# Side-chain swaps in a nanobody against an amino acid-binding protein

The site posed a problem of mixed chemistry. Across its strands, helices and loops, greasy side chains lay among charged and polar ones, and covering the former risked stripping water from the latter. The target was an amino acid-binding protein from the PVC group, possibly a single domain of it, and the binder was a nanobody. All structures and effects on binding described here were computed, not measured in a laboratory.

Target sequence: MNNIRQLSVFLENRPGHLGQVCRALAGAGINIVTMTLADTTEFGIIRLIIREWREAKDILERAGFTVKATDVLAIEVADEPGGLEAVLRTAAGAGLSVEYMYAFARGTGNKAMIVICFDDPAAAAAALRTAGAGVISAEEFYSEKQK

Starting nanobody: QVQLQESGGGLVQAGGSLRLSCAASGSLSGVLLMGWYRQAPGKEREFVAGIASFGILIYADSVKGRFTISRDNAKNTVYLQMNSLKPEDTAVYYCAVDKEEYSLGRGLTTTIRYYWGQGTQVTVSS

Predicted starting complex, target first:
């Protein structure tokens, strides 16, 4: 398994829904590796990266949340000007579109980690690996070193 | 950039129906919501209906059961079927898109941008 599965949890604009998500996962002993929020006027989406994503999805769906799984890429880039731009230029040259992305700070070395959702995750992984970009496998992403 | 073109507004008797269309063009990656707002004279713009990420449908309470939103992905067009229209539905209806966009200035930043159409008038007479 090469790509990372992200869970997207749809949040209606009601109080306490984020807390409910966190409590449900904590109650099952599930660790959240990263969490980001895309919040609009009418609703929000929590984006979660979790090693046990299948169990997490089931738990949240049973709790009444709408949850979708999406393949995303984790890409290690040099923490310097132009690092991410080079990756995006390669993807654009291959005809790929970025739906969204976010930084994931791991505080190791001189490299930053960016999570990118492409329109075609499999094609993006292939094109970026062929170009020598630092696409991180799911196994490497979840290694014990991040602890 | 996103361009939105509405059509389908007009004058209709109470109890009647109209169907609004909104064709979207431009950069459509990162869309979080595509839908409709309305603004009656002297009132604030209010949400009507939208299609969120993953095809999730959202309706304002005032239109539930009367309005239906749908999308033709091949045409990048959203439709609002408005049934059982009431005089209080009279407003300018605006197509809207909420979209994530990023910038690589001094580092990666992301924002949500809001795009609006020109509006189409719906008038419901008693």
């Amino acid at each position: 398994m090469n790509n990372i599965r992200q869970l997207s949890v749809f949040l209606e604009n009601r109080p306490g829904h984020l807390g409910q998500v966190c409590r449900a996962l904590a109650g099952a002993g599930i660790n959240i590796v990263t969490m980001t929020l895309a919040d609009t006027t009418e609703f929000g989406i929590i984006r979660l990266i979790i090693r046990e994503w299948r169990e997490a999805k089931d738990i949240l769906e049973r709790a009444g949340f709408t949850v979708k799984a999406t393949d995303v890429l984790a890409i290690e880039v040099a923490d310097e000007p132009g690092g991410l731009e080079a990756v995006l230029r390669t993807a654009a040259g291959a005809g790929l579109s970025v739906e969204y992305m976010y930084a994931f700070a791991r505080g190791t070395g001189n490299k930053a980690m960016i999570v990118i959702c492409f329109d075609d995750p499999a094609a993006a992984a292939a094109a970026l690996r062929t170009a020598g970009a630092g696409v991180i496998s799911a196994e490497e992403f979840y290694s014990e070193k991040q602890k | 950039q996103v361009q939105l073109q509405e059509s389908g507004g007009g004058l209709v008797q109470a109890g009647g129906s109209l169907r609004l269309s909104c064709a979207a063009s431009g950069s459509l990656s990162g869309v979080l919501l595509m839908g409709w707002y309305r603004q009656a004279p002297g009132k604030e713009r209010e949400f009507v209906a939208g299609i969120a990420s993953f095809g999730i449908l959202i309706y304002a309470d005032s239109v539930k059961g009367r309005f239906t939103i749908s999308r033709d992905n091949a045409k990048n067009t959203v439709y609002l079927q408005m049934n059982s229209l009431k005089p209080e539905d009279t407003a300018v209806y605006y197509c809207a898109v909420d979209k994530e966009e990023y910038s690589l200035g001094r580092g990666l930043t992301t924002t949500i941008r809001y795009y609006w159409g020109q509006g189409t008038q719906v008038t419901v007479s008693s």

Numbering runs sequentially along each chain, without an antibody scheme. Each mutant was built on the best design so far, the incumbent, and replaced it only if predicted to bind better. All swaps were in the binder.

## F54I and Y114S

In CDR2, F54 lay against target S8 and K68, while Y114 in CDR3 grazed target T40 and T41. The mutant's predicted interaction kept roughly the strength of the incumbent's. I54 met target F10 and I45 instead, and S114 had no steady partner. One hydrophobic contact apparently substituted for another, and Y114 seemed to contribute little.

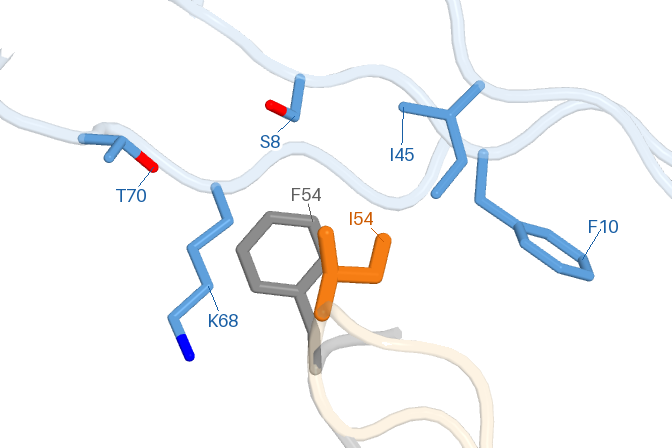
F54I beside target S8, F10, I45 and K68, with the old side chain gray, the new one orange and target residues blue. Here and below, any dashes link polar atoms that lie close in one sampled model; the text goes by what most predictions agree on, which may be fewer bonds.

## F54L and L108R

F54 again started beside target S8 and K68, and L108 in CDR3 rested on target L84, M101, Y102 and I114. Predicted binding trailed that of the incumbent. L54 kept its partners and added target I45. R108 formed a salt bridge with target D79 but retained only I114 of the original patch, suggesting that an exposed ion pair did not repay the lost hydrophobic burial.

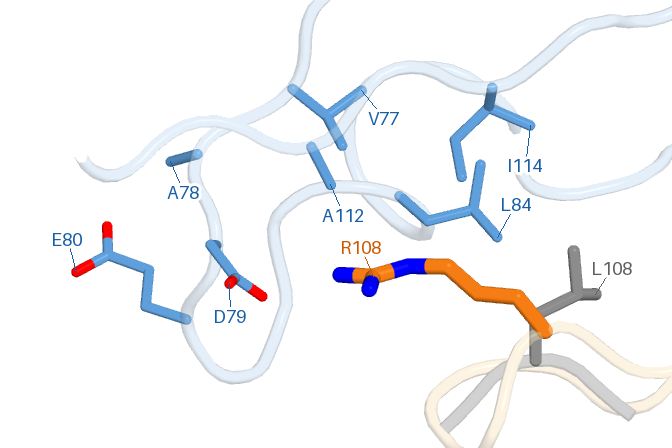
L108R near target D79, L84 and I114.

## S29N and L108F

S29 in CDR1 only brushed target S97, V98 and E99, while L108 occupied its hydrophobic patch. The swaps were predicted to strengthen binding, and the mutant became the incumbent. N29 hydrogen-bonded to the backbone of target V98, and F108 added target A103 to the leucine's partners. Either the polar bond or the broader ring could have helped.

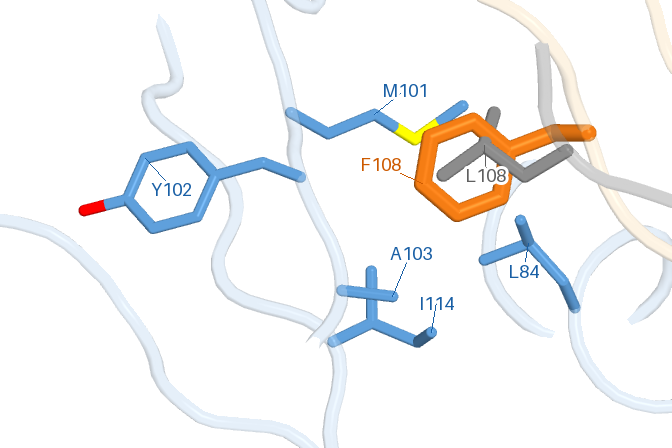
L108F among target L84, M101, Y102, A103 and I114.

## I56Y and Y102F

I56 in CDR2 touched target F10, and the binder's Y102 in CDR3 lay along target L88, V98 and M101. Relative to the incumbent, the mutant was expected to bind worse. Y56 added target T66 and a hydrogen bond to target E12, while F102 kept the same neighbours. These contacts did not explain the decline, although the missing hydroxyl at 102 was a candidate.

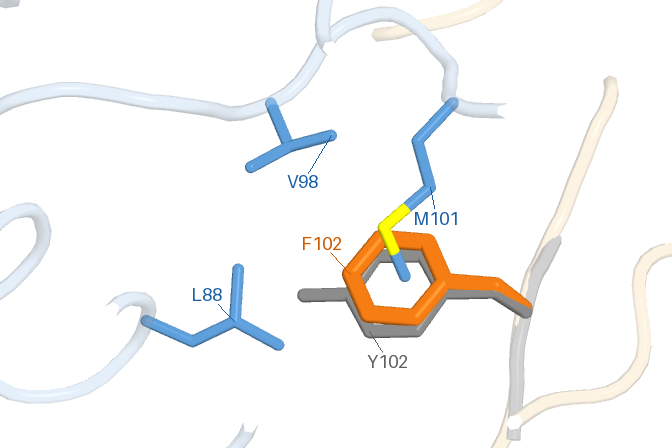
Y102F against target L88, V98 and M101.

## S53P and I56Y

S53 in CDR2 skimmed target F43 and I45, and I56 rested on target F10. Versus the incumbent, the mutant bound about equally well in the model. P53 met target F10 and I45, and Y56 reached target T66. However, binder I58 lost target F10 and binder F54 shifted, so the loop may simply have redistributed its contacts.

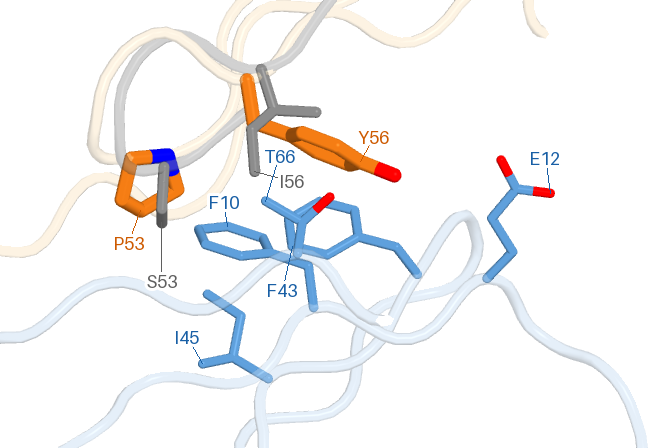
S53P and I56Y near target F10, E12, I45 and T66.

## L32Y, F54R and F108N

L32 in CDR1 touched target T40, F54 met target S8 and K68, and F108 covered the patch around target M101. The computed interaction was far weaker than the incumbent's. The mutant could not be placed reliably on the target, so its contacts were unknown. Putting charged or polar groups in place of two aromatic rings was a plausible cause, as was crowding at 32.

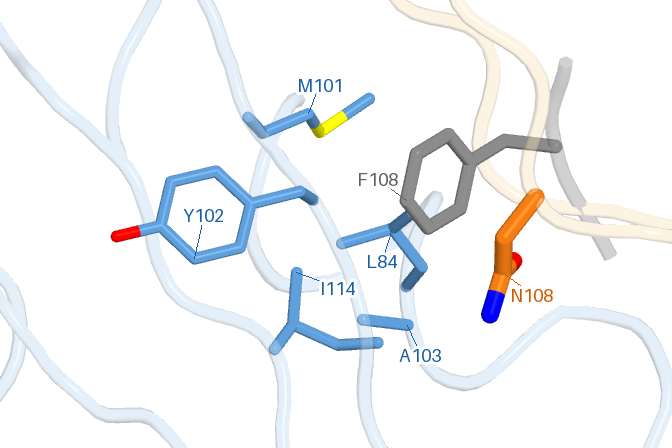
F108N laid onto the earlier design's pose, with target L84, M101, Y102, A103 and I114.

## A52L and Y102F

A52 in CDR2 sat against target F10 and F43, and binder Y102 against target L88, V98 and M101. Modelled binding fell short of the incumbent's. L52 touched only target F43, and binder I58 lost both target phenylalanines, perhaps displaced by the leucine. F102 again kept its partners. Its presence in another weakened mutant hinted that the hydroxyl mattered, though Y102F was never tested alone.

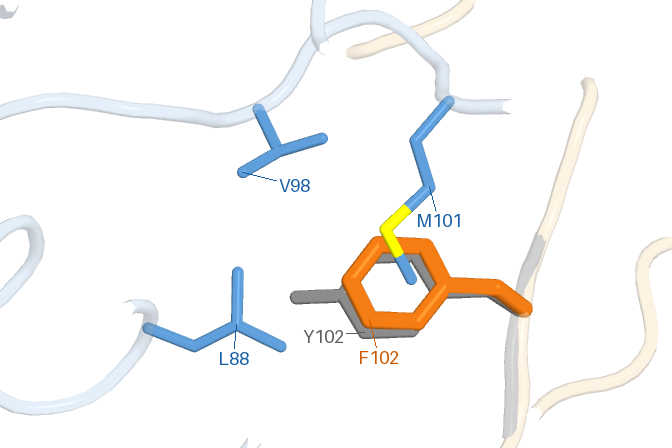
Y102F beside target L88, V98 and M101.

## S53P, I56Y and D98H

S53 lay loosely by target F43 and I45, I56 touched target F10, and D98 in CDR3 grazed target T40. Together the swaps strengthened predicted binding, giving a new incumbent. P53 met target F10 and I45, while Y56 touched target F10 and T66 and hydrogen-bonded to target E12.

Since S53P and I56Y had been neutral as a pair, D98H made the difference in this background. H98 only brushed target T40 and E42, so the benefit may have come from removing a negative charge near an acidic loop.

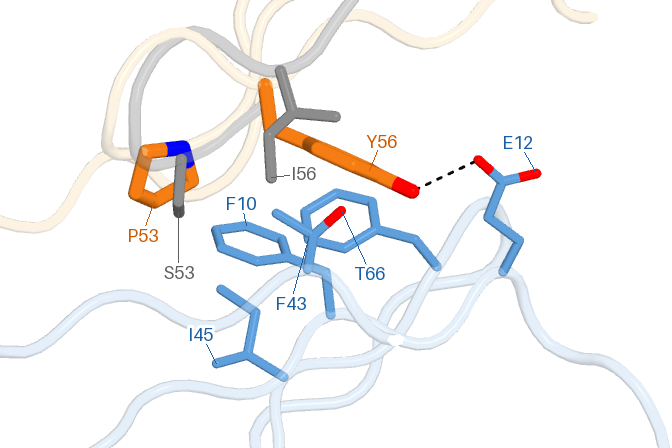
S53P and I56Y with target F10, E12, F43, I45 and T66.

## L32F, L104F and I112T

L32 contacted target A38 and T40. In CDR3, L104 lay on the target's helix at L84, E85 and L88, and I112 skimmed target D39 and T40. Relative to the incumbent, predicted binding was far worse. F32 shifted to target D39, T40 and F43, F104 kept only target L88, and T112 had no stable contact. The rigid rings perhaps fitted less well than the leucines.

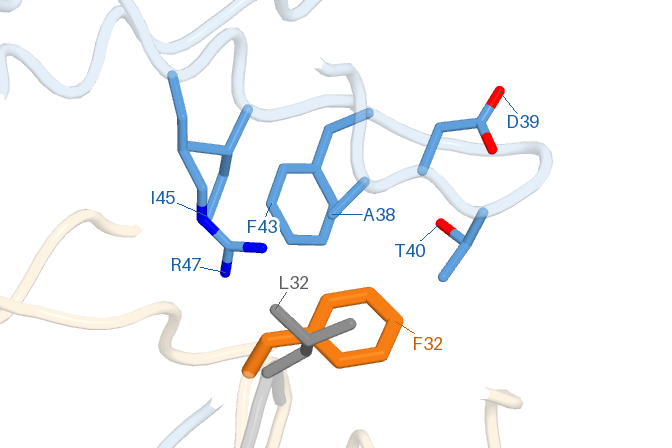
L32F near target A38, D39, T40 and F43.

## N29T, Y56M and F108Y

N29 bonded to the backbone of target V98, Y56 spanned target F10, E12 and T66, and F108 occupied the hydrophobic patch. Versus the incumbent, the mutant was computed to bind much worse. T29 preserved the bond, but M56 retained only target F10. Y108 traded target M101 and Y102 for A112, and binder L104 lost much of its helix contact. The added hydroxyl may have displaced this part of CDR3.

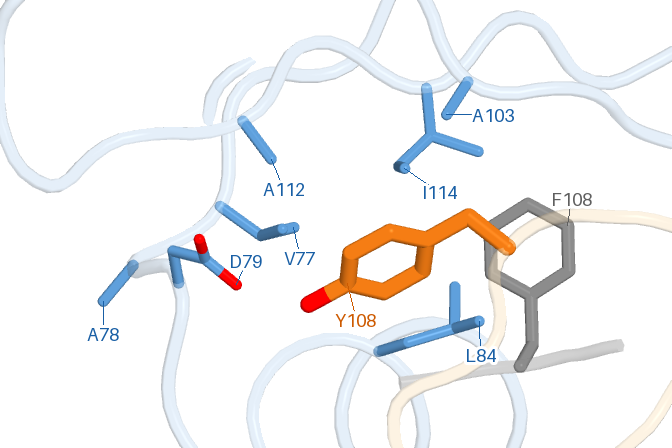
F108Y near target L84, A103, A112 and I114.

## P53W and E100H

P53 touched target F10 and I45, while E100 in CDR3 formed a salt bridge with target R47 and leaned on target Y100. The modelled interaction lost a great deal of strength against the incumbent. H100 offered R47 only a hydrogen bond, W53 exchanged target F10 for S8, and binder L32 lost target A38 and T40. Both the missing charge pair and the bulky indole were plausible causes.

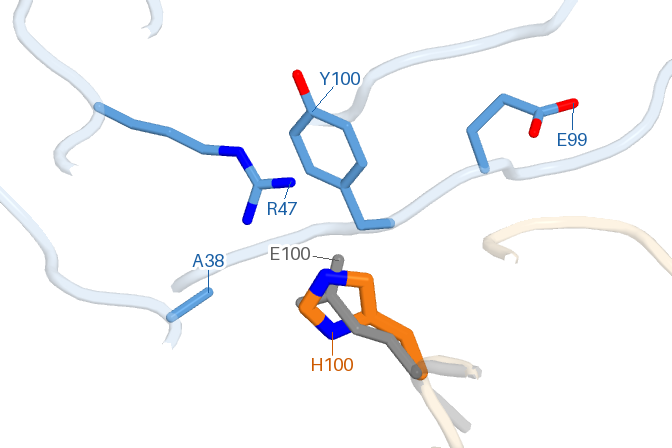
E100H beside target R47 and Y100.

## N29R, Y56F and F108L

N29 held the backbone of target V98, Y56 bonded to target E12, and F108 reached across the patch to target A103 and I114. Predicted binding lagged far behind the incumbent's. R29 merely lay against target S97, F56 could not bond to E12, and L108 kept only target L84, M101 and Y102. Lost polar bonds or reduced burial could each have contributed.

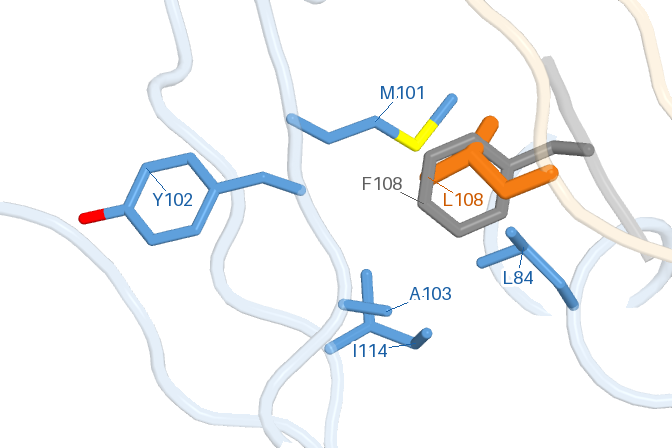
F108L among target L84, M101, Y102, A103 and I114.

## N29S, Y56I and F108L

These swaps restored the starting residues where N29 met target V98, Y56 met target F10, E12 and T66, and F108 covered the patch. They left computed binding essentially unchanged. S29 kept the backbone bond, I56 touched only target F10, and L108 again made the smaller footprint. Leucine at 108 and loss of the E12 bond were thus tolerable here, which implicated N29R or Y56F in the preceding decline.

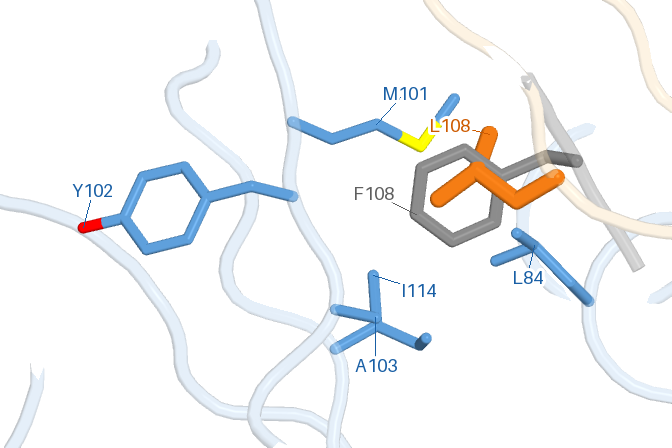
F108L with target L84, M101, Y102, A103 and I114.

## F54W, Y102L and Y114I

F54 touched target F10 and K68, binder Y102 spanned target L88, V98 and M101, and Y114 grazed target T40 and T41. Relative to the incumbent, the mutant was expected to bind far worse. W54 left F10 for target S8 and T66, L102 kept only M101, and I114 had no lasting partner. Binder G30 also lost its backbone hydrogen bond to target E99. Leucine may have been too small to replace the tyrosine, or tryptophan may have shifted the pose.

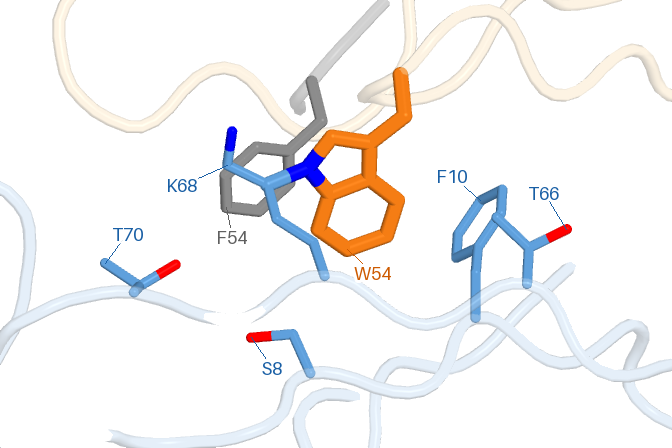
F54W near target S8, F10, T66 and K68.

## A52I, I58K and T110R

A52 and I58 in CDR2 both touched target F43, while T110 in CDR3 brushed target M101. Versus the incumbent, the mutant was predicted to bind better and took its place. I52 contacted target F10 and F43, K58 lay against target E42, and R110 hydrogen-bonded to the backbone of target L37, despite the like charge of target R47 nearby. Fuller packing, charge complementarity and the new bond could each have helped.

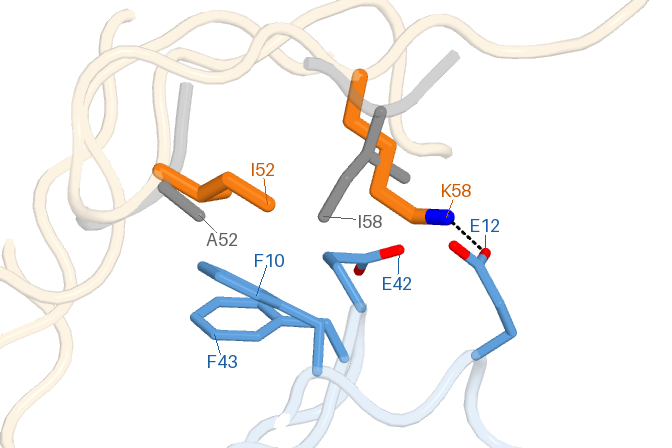
A52I and I58K near target F10, E42 and F43.

## The resulting design

This last incumbent was the best overall, carrying S29N, A52I, S53P, I56Y, I58K, D98H, L108F and T110R. It was predicted to bind far better than the starting nanobody, with a confidently modelled interface.

Final sequence: QVQLQESGGGLVQAGGSLRLSCAASGSLNGVLLMGWYRQAPGKEREFVAGIIPFGYLKYADSVKGRFTISRDNAKNTVYLQMNSLKPEDTAVYYCAVHKEEYSLGRGFTRTIRYYWGQGTQVTVSS

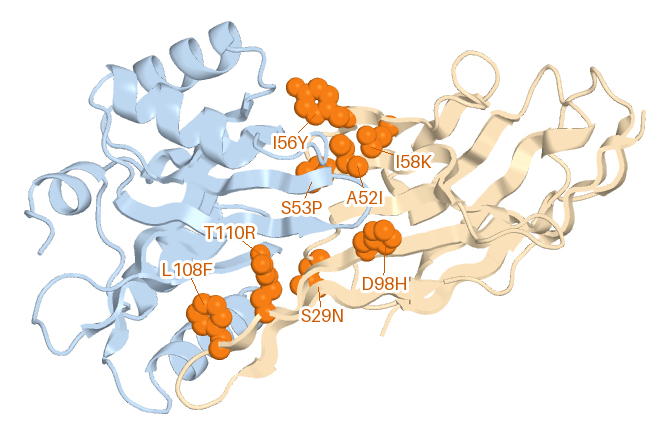
The final complex, with the target pale blue, the binder pale orange and side chains that differ from the start as orange spheres.

## What the target asked of a binder

The predictions favored hydrophobic cover on two surfaces. CDR2 covered target F10, F43 and I45 with isoleucine at 52, proline at 53, phenylalanine at 54 and tyrosine at 56, although isoleucine was tolerated at the last two. CDR3 covered the surface around target L84, L88 and M101 with tyrosine at 102, leucine at 104, and phenylalanine or leucine at 108.

Around these surfaces, the models favored glutamate at 100 facing target R47, a small polar residue at 29 for the backbone of target V98, and leucine at 32 beside target A38 and T40. Near target E42, histidine was preferred to aspartate at 98. Lysine at 58 and arginine at 110 were favored as part of a combination.

The predictions disfavored mutants with a charged or polar group at 108, aromatic rings at 32 or 104, tryptophan at 53 or 54, or a replacement for Y102 or E100. Each of those swaps came with others, so these cautions remained inferences.